Substitutions in an antibody Fv directed at a 4'-phosphopantetheinyl transferase

The target is a Streptomyces protein of the 4'-phosphopantetheinyl transferase family: PRPPPHGRPALRTPGVGTPGVHFSLSHSGGLVLVALAGAPVGVDVEGLATAQAVLSARSALHVAERDELTLLPAHERPAAFTRAWVRKEAYLKGLGTGLVRDPALDYVGTGPLPVAPAPDWTLRDVLVPAGYAAAVALRSA

The starting Fv, with its heavy (H:) and light (L:) chains each numbered sequentially, is: VH: QVQLVQSGAEVKKPGSSVKVSCKASGYTVSEFTMHWVRQAPGQGLEWIGYIIPYDGEREYNQKFKDKATITADESTNTAYMELSSLRSEDTAVYYCARKEHSRDYWGQGTLVTVSS VL: DIQMTQSPSTLSASVGDRVTITCSASSSGVRLHWYQQKPGKAPKLLIYTIFFLQSGVPARFSGSGSGTEFTLTISSLQPDDFATYYCHQVRDGMVTFGQGTKVEVK

Backbone model:
Amino acid sequence: PRPPPHGRPALRTPGVGTPGVHFSLSHSGGLVLVALAGAPVGVDVEGLATAQAVLSARSALHVAERDELTLLPAHERPAAFTRAWVRKEAYLKGLGTGLVRDPALDYVGTGPLPVAPAPDWTLRDVLVPAGYAAAVALRSA
Amino acid sequence: QVQLVQSGAEVKKPGSSVKVSCKASGYTVSEFTMHWVRQAPGQGLEWIGYIIPYDGEREYNQKFKDKATITADESTNTAYMELSSLRSEDTAVYYCARKEHSRDYWGQGTLVTVSS
Amino acid sequence: DIQMTQSPSTLSASVGDRVTITCSASSSGVRLHWYQQKPGKAPKLLIYTIFFLQSGVPARFSGSGSGTEFTLTISSLQPDDFATYYCHQVRDGMVTFGQGTKVEVK
């Protein structure tokens, strides 16, 4: 028997039928991000990955994101990877699926503008000091 | 503050069952995946299964597929793991955990002792 | 059905030593995490996704690896570091722990 796929596109989002205040917390280095919202929200911040880390963790990216990295000069890949990574983590925190949903399932993009993986979510980069990347995901109506 | 508080230690006879509770505070239990893990005395960590948010889909380690039942009750904000047909080999500390890619929250553990 | 094999099972070391623990996966493509556990306590996440250090974890800890071979390194062992260490992964919805490596006083 095969395990059921986790993080199916049709999964109910964390905010459906859950009134009240939602929050998410992330910290890296000396930075802390807190997000508060009336709907499910996730936030993530990380320091830039090393080139070796990018190679080790390529399997965490959507196939289209892997292709995007391949087209970049090698020195630009750590920043692009880290942007995609924090976007995925923010979204997964918002969904609440955590570790069991494969981040490779959701396309969020490695470029300067994030792409929301589902129409009922907003995904935005958060401005942070050089050497870091951050993102926030919020469920919308 | 996210906290997971588990029920107290239990002593059980072989053949009986046990239901361990894990009460969540600081978040709604049905919003995030909850894992159950056990550790026999002097042994390593062993994954039992998890329940995912909203639709309540469960996954189990094949070893526990016919032995463990994981549930959650949103009205009490509590997750449960029940083991049936207990044997002495089921003596262990049982943990609930909310596991994310970048952080974890763990209960304090519940010792279940199975002895005749 | 991914097996995770840790080496060594037990390691005797002194404060100040460089400690290296390895974890081998039965297939590639895993995203590996490292946990520390002290007696009577729940496991504590140290490193997630091979190399990211959890907040509050000292910089002497590091993770590396790719493919099927992964390493946890403690650059200069401190008294607080005597503990059991586990590698851990989730793939295809299935969760696996390594068998553990106990780091104990020489």
């Amino acid at each position: 028997p095969r395990p059921p796929p986790h993080g199916r596109p049709a999964l109910r989002t964390p905010g459906v039928g859950t009134p009240g205040v939602h929050f998410s917390l992330s910290h890296s280095g000396g930075l802390v991000l807190v997000a508060l919202a009336g709907a499910p929200v996730g936030v993530d911040v990380e320091g830039l990955a090393t080139a070796q880390a990018v190679l080790s963790a390529r399997s965490a990216l959507h196939v289209a994101e892997r292709d995007e990295l391949t087209l970049l000069p090698a020195h630009e890949r750590p920043a692009a990877f880290t942007r995609a990574w924090v976007r995925k983590e923010a979204y997964l925190k918002g969904l609440g699926t955590g570790l069991v949903r494969d981040p490779a399932l959701d396309y969020v993009g490695t470029g300067p503008l994030p792409v929301a993986p589902a129409p009922d979510w907003t995904l935005r980069d958060v401005l942070v000091p050089a050497g870091y990347a951050a993102a926030v995901a919020l469920r919308s109506a | 503050q996210v906290q997971l508080v588990q029920s107290g230690a239990e002593v059980k006879k072989p053949g009986s069952s046990v239901k361990v509770s894990c009460k969540a505070s600081g978040y709604t239990v049905s919003e995030f995946t909850m894992h159950w893990v056990r550790q026999a005395p002097g042994q390593g960590l062993e994954w039992i299964g998890y329940i995912i948010p909203y639709d309540g889909e469960r996954e189990y380690n094949q070893k526990f597929k016919d032995k463990a039942t994981i549930t959650a009750d949103e009205s009490t904000n509590t997750a449960y793991m029940e083991l049936s047909s207990l044997r002495s080999e089921d003596t262990a500390v049982y943990y609930c955990a909310r596991k994310e890619h970048s952080r974890d929250y763990w209960g304090q553990g519940t010792l279940v002792t199975v002895s005749s | 059905d991914i097996q995770m094999t840790q080496s060594p099972s037990t390691l005797s070391a002194s404060v100040g030593d460089r400690v290296t623990i390895t974890c081998s996966a039965s297939s590639s493509g895993v995203r590996l995490h490292w946990y520390q556990q002290k007696p009577g306590k729940a496991p504590k996440l140290l490193i997630y996704t091979i190399f990211f250090l959890q907040s509050g974890v000292p910089a002497r800890f590091s993770g590396s690896g790719s493919g099927t071979e992964f390493t946890l390194t403690i650059s200069s062992l401190q008294p607080d570091d005597f503990a059991t260490y586990y590698c851990h992964q989730v793939r295809d919805g299935m969760v696996t722990f390594g068998q553990g490596t106990k780091v104990e006083v020489k």

All structures and binding outcomes described here come from computation rather than measurement.

With L:F51Y and L:F52W, predicted affinity decreases relative to the starting Fv, which remains the parent. In CDR-L2, L:Phe51 rests against the target's Ala53 and Ala57, and L:Phe52 against its Trp85. Larger, more polar rings may fit these nonpolar surfaces less well, but the mutant cannot be placed reliably on the target, and neither substitution can be blamed alone.

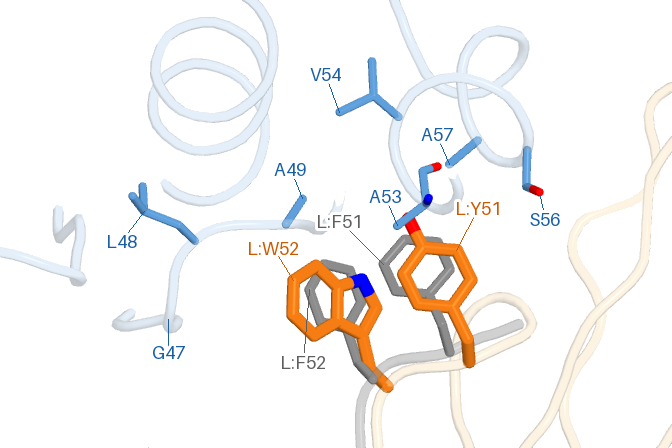
L:F51Y and L:F52W near target Ala53, Ser56 and Ala57, with old side chains in gray, new ones in orange and target residues in blue. Here and below, any dashes link polar atoms that lie close in one sampled model; the description keeps to bonds found in a majority of the models.

The H:E100D mutant is predicted to be a looser binder than the parent and is set aside. H:Glu100, in CDR-H3, only grazes target Gly98 and Leu99. Aspartate keeps the charge on a shorter side chain, yet no dependable complex emerges. Such marginal contacts do not explain the loss.

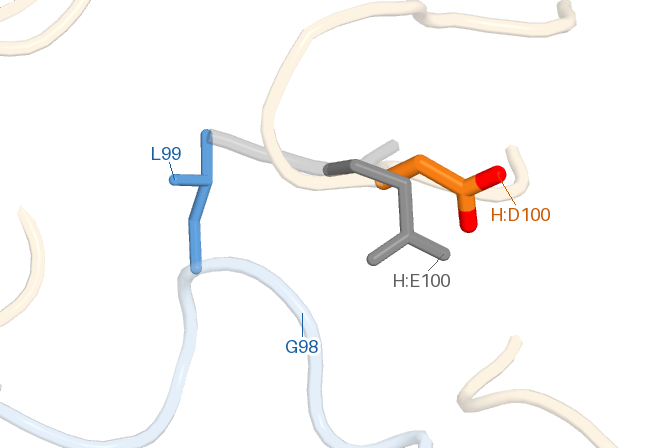
H:E100D beside target Gly98 and Leu99.

In the mutant combining H:Y54V and H:H101Y, predicted recognition is poorer, and the parent stands. H:Tyr54 of CDR-H2 hardly reaches target Leu95, whereas H:His101 of CDR-H3 lies against target Glu89, Leu99 and Pro103 and hydrogen-bonds to the backbone of Gly98 and Arg101. Tyrosine may be too large for that niche, although the mutant's binding geometry is uncertain and the valine could also contribute.

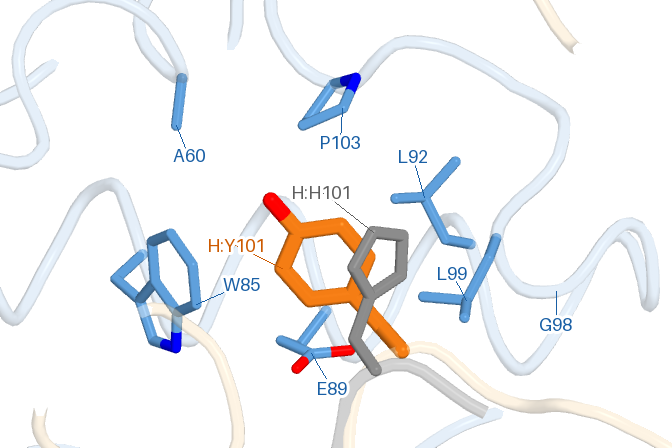
H:H101Y among target Glu89, Gly98, Leu99 and Pro103.

Computed affinity decreases after H:D55E, which is discarded. H:Asp55, in CDR-H2, has no persistent contact with the target, and the longer glutamate yields no trustworthy structure, so the contacts offer no explanation.

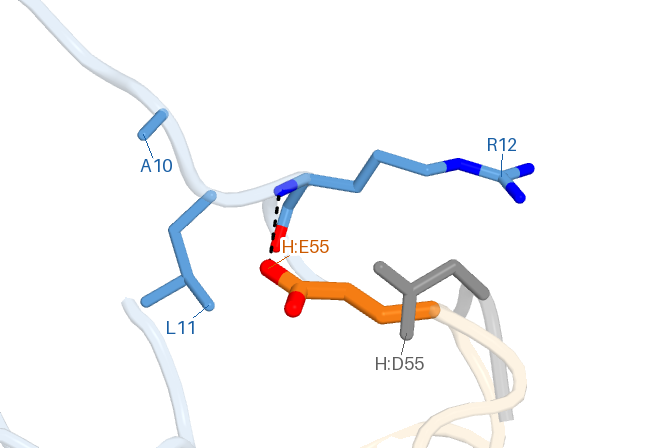
H:D55E with target Ala10, Leu11 and Arg12.

Pairing H:F32H with H:S102N gives a tighter predicted binder, which becomes the parent. In CDR-H1, H:His32 covers target Gly96 as phenylalanine did. In CDR-H3, H:Ser102 merely brushed target Asp44, Glu46's neighbor in the strand, along with Glu89 and Lys93, while the longer asparagine hydrogen-bonds to Asp44 and Glu46. These bonds plausibly outweigh the lost contact between L:Phe52 and target Trp85, but this mutant does not separate the two substitutions.

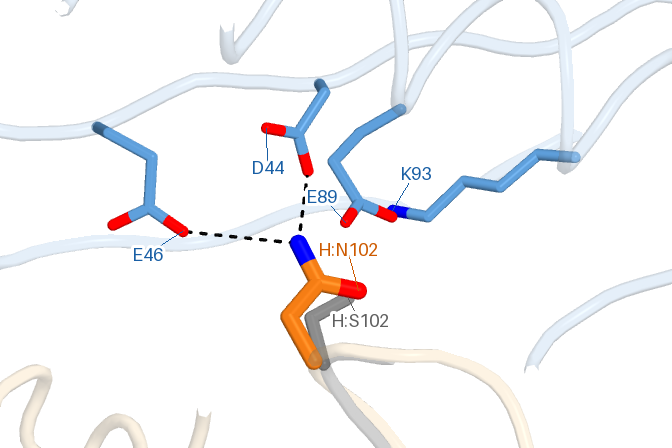
H:S102N among target Asp44, Glu46, Glu89 and Lys93.

With H:Y54E and L:G93A, modelled recognition is far poorer, and neither is kept. In this parent H:Tyr54 leans on target Arg12 and Pro14, while L:Gly93 of CDR-L3 just reaches target Val100. Losing the aromatic surface or crowding the glycine site could be responsible, but the mutant has no well-defined placement from which to judge.

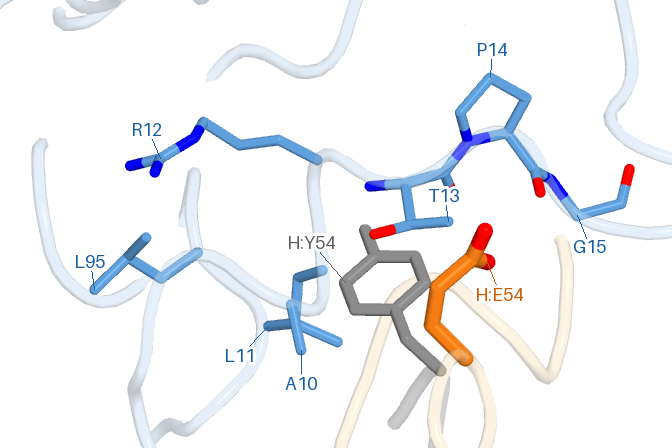
H:Y54E near target Arg12, Pro14 and Leu95.

Predicted affinity is maintained after H:I52V, and the parent is retained. Both side chains at this CDR-H2 position make only glancing contact with target Val100, so the deleted methyl group appears to contribute little.

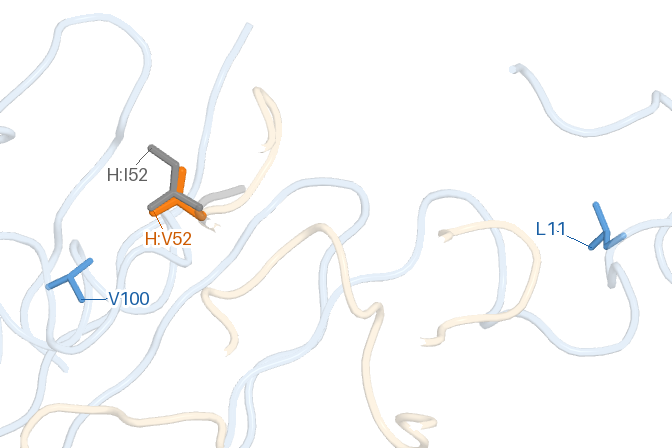
H:I52V with target Leu11 and Val100.

The mutant bearing H:Y50W and L:S55L is expected to bind about as tightly as the parent and is not adopted. Tryptophan in CDR-H2 meets target Val100 as tyrosine did, and leucine in CDR-L2 touches target His27 without serine's hydrogen bond. Elsewhere, H:His101 gains contact with target Leu92 and L:Phe52 with Trp85, while H:Pro53 leaves target Gly96 and H:Asn102 loses its bond to Glu46. Gains and losses may roughly cancel.

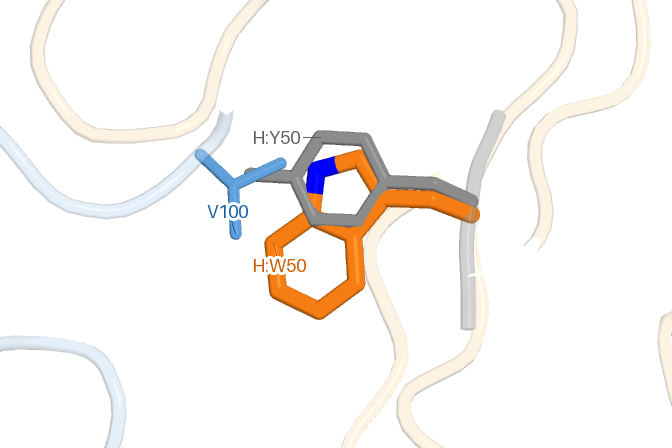
H:Y50W beside target Val100.

In the L:S55T mutant, predicted recognition is intact but no better, so serine stays. Threonine lies against target His27 and, despite its hydroxyl, forms no hydrogen bond there. Again L:Phe52 recovers target Trp85 as H:Asn102 loses its bond to Glu46. The hydrogen bond to His27 seems dispensable.

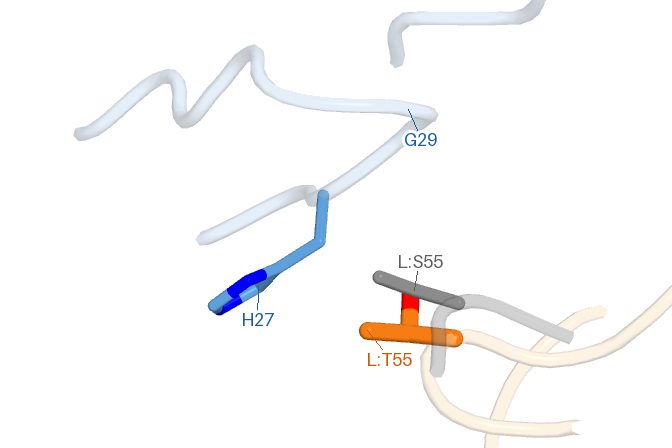
L:S55T near target His27 and Gly29.

Following L:R31Y, predicted affinity increases, and this mutant becomes the parent. The CDR-L1 arginine formed a salt bridge with target Asp102 and touched Ala60 and Pro103. Tyrosine instead settles among target Trp85, Glu89, Leu99 and Pro103 and hydrogen-bonds to Glu89. A ring tipped with a hydroxyl seems well suited to this largely nonpolar patch with its single carboxylate.

The Fv also shifts, so the gain may not be wholly local. H:His101 now bonds to target Asp44, and L:Val30 reaches Ala57 and Ala60, while target Leu99 loses its backbone hydrogen bond with H:Lys99 and its packing with H:His101 and L:His33.

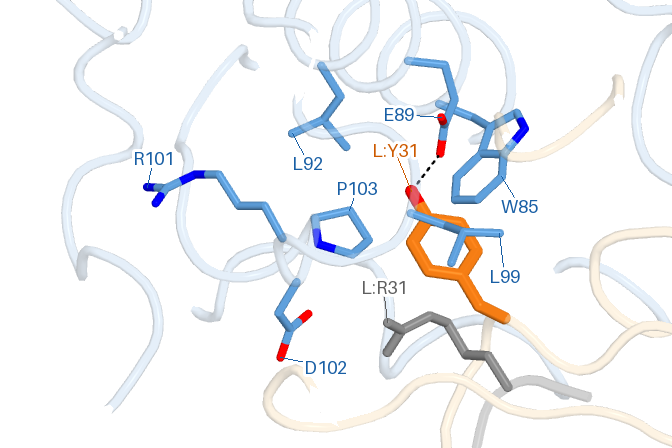
L:R31Y among target Trp85, Glu89, Leu99, Asp102 and Pro103.

The reversion H:N102S gives a far looser predicted binder and is rejected. In the parent, asparagine hydrogen-bonds to target Asp44 and Lys93, its amide being able both to donate and to accept. Serine only skims this charged cluster, and L:Val30 also loses target Ala57. Made alone, this substitution shows that H:Asn102 matters in the present parent, probably because of its reach.

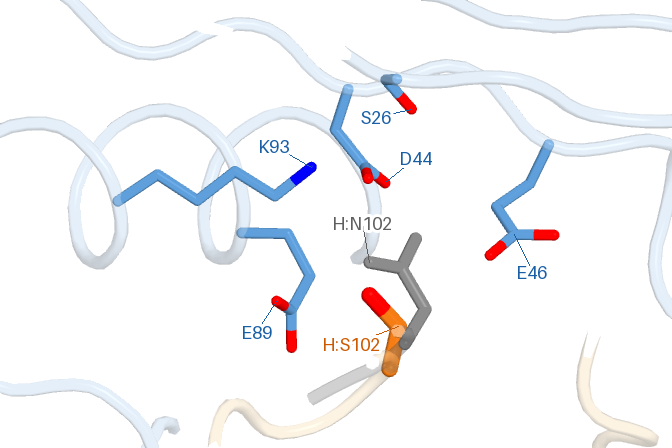
H:N102S among target Asp44, Glu46, Glu89 and Lys93.

In the H:Y54K mutant, computed recognition is poorer, so tyrosine stays. Lysine trades the ring's packing against target Arg12 for a hydrogen bond to the Leu95 backbone, and brings its positive charge close to target Arg139. H:Pro53 loses target Gly96 and Thr97, and the hydrogen bond from H:Glu31 to target His22 gives way to simple packing. Repulsion and lost packing are both plausible costs.

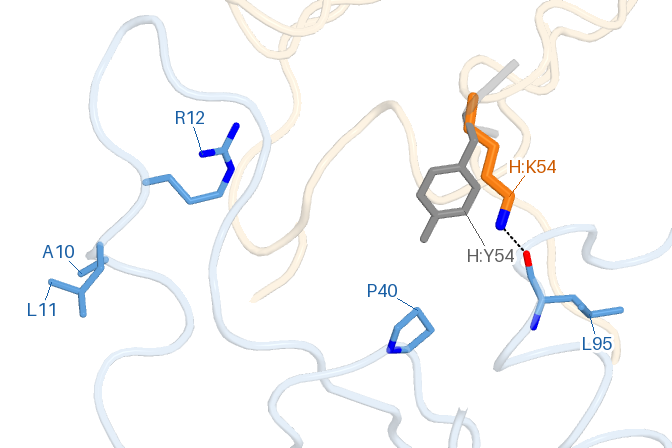
H:Y54K near target Arg12, Pro40 and Leu95.

Expected affinity is maintained with L:S55D, leaving the parent unchanged. Serine in this parent touches target His27 without bonding to it. Aspartate adds a hydrogen bond, while L:Val30 slips from target Ala57. As with leucine and threonine, the bonding at this position appears to make little difference.

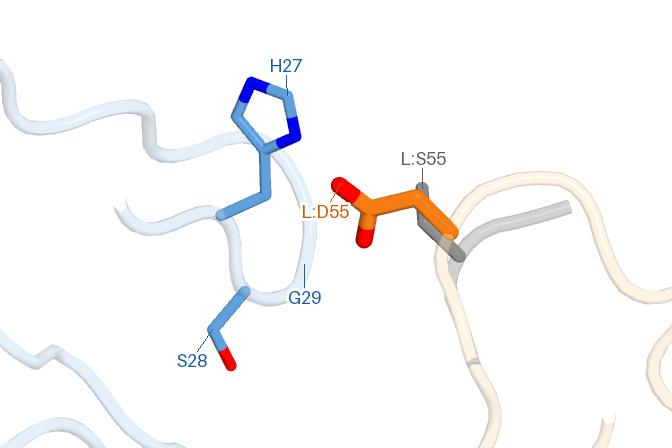
L:S55D beside target His27, Ser28 and Gly29.

Together, H:E31D and L:V30N produce a tighter predicted binder, and both are carried forward. In CDR-H1, the shorter aspartate gives up the hydrogen bond to target His22 and makes only faint contacts. In CDR-L1, valine's packing against target Ala57 and Ala60 is replaced by an asparagine that hydrogen-bonds to Asp102 and rests on Pro103. The new bond offers a possible explanation, but neither substitution is tested alone.

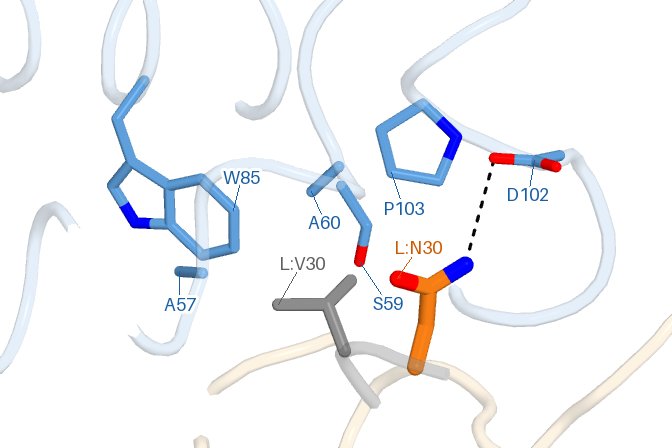
L:V30N with target Ala57, Ala60, Asp102 and Pro103.

In the mutant with H:H101R and L:F51V, predicted recognition is far poorer, and the parent is kept. Histidine bonded to target Asp44 and lay against Glu89, whereas arginine forms a salt bridge with Glu89 and touches Leu92, Gly98 and Leu99. Of the phenylalanine's target partners Gln52, Ala53 and Ser56, valine keeps only Ala53. The Fv shifts, and although L:Ile50 gains target Ser56, L:Tyr31 loses its hold on Glu89 and L:Ser55 its bond to His27. Arginine may compete with the tyrosine for Glu89, though the missing phenyl ring could matter as much.

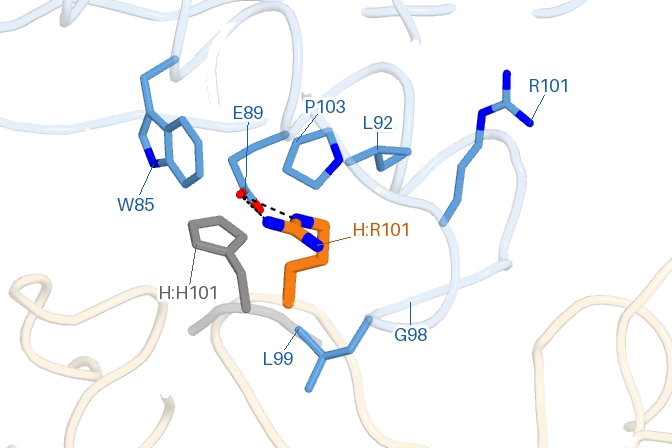
H:H101R among target Glu89, Leu92, Gly98 and Leu99.

The best design overall carries H:E31D, H:F32H, H:S102N, L:V30N and L:R31Y. It is predicted to bind far better than the starting Fv, with moderate confidence in the modelled interface. Its sequence is: VH: QVQLVQSGAEVKKPGSSVKVSCKASGYTVSDHTMHWVRQAPGQGLEWIGYIIPYDGEREYNQKFKDKATITADESTNTAYMELSSLRSEDTAVYYCARKEHNRDYWGQGTLVTVSS VL: DIQMTQSPSTLSASVGDRVTITCSASSSGNYLHWYQQKPGKAPKLLIYTIFFLQSGVPARFSGSGSGTEFTLTISSLQPDDFATYYCHQVRDGMVTFGQGTKVEVK

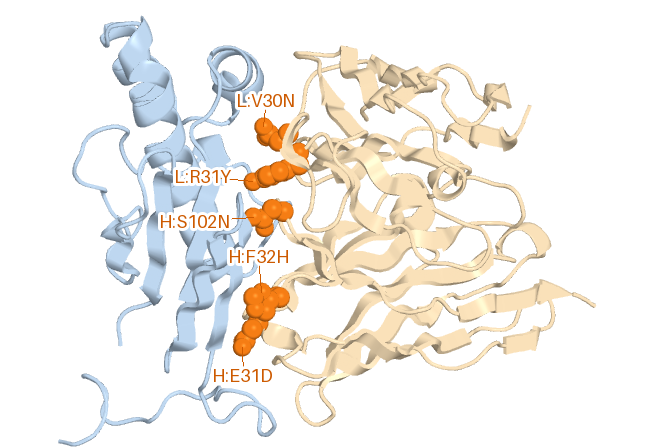
The whole final complex, with the target pale blue, the binder pale orange and side chains that differ from the start as orange spheres.

The predictions favor a binder that meets the target's charged cluster of Asp44, Glu89 and Lys93 with neutral hydrogen-bonding side chains of adequate reach. The clearest evidence supports an amide at H:102, bridging Asp44 and Lys93, and a tyrosine at L:31, bonding to Glu89 while covering Leu99 and Pro103. Histidine at H:101 and asparagine at L:30 extend this network, though their support comes only from double mutants. Around it, H:Thr33 holds the target backbone at Gly96 and Thr97, and aromatic rings at H:54 and L:51 lie against target Arg12 and the helix around Ala53, respectively.

Positions H:50, H:52 and L:55 tolerate the substitutions tried without predicted gain. The predictions disfavor shortening H:100 or H:102, lengthening H:55 and placing lysine at H:54. Less certainly, they disfavor other replacements of H:Tyr54, changes to the CDR-L2 phenylalanines, and bulkier residues at H:101, even one that brings a new salt bridge.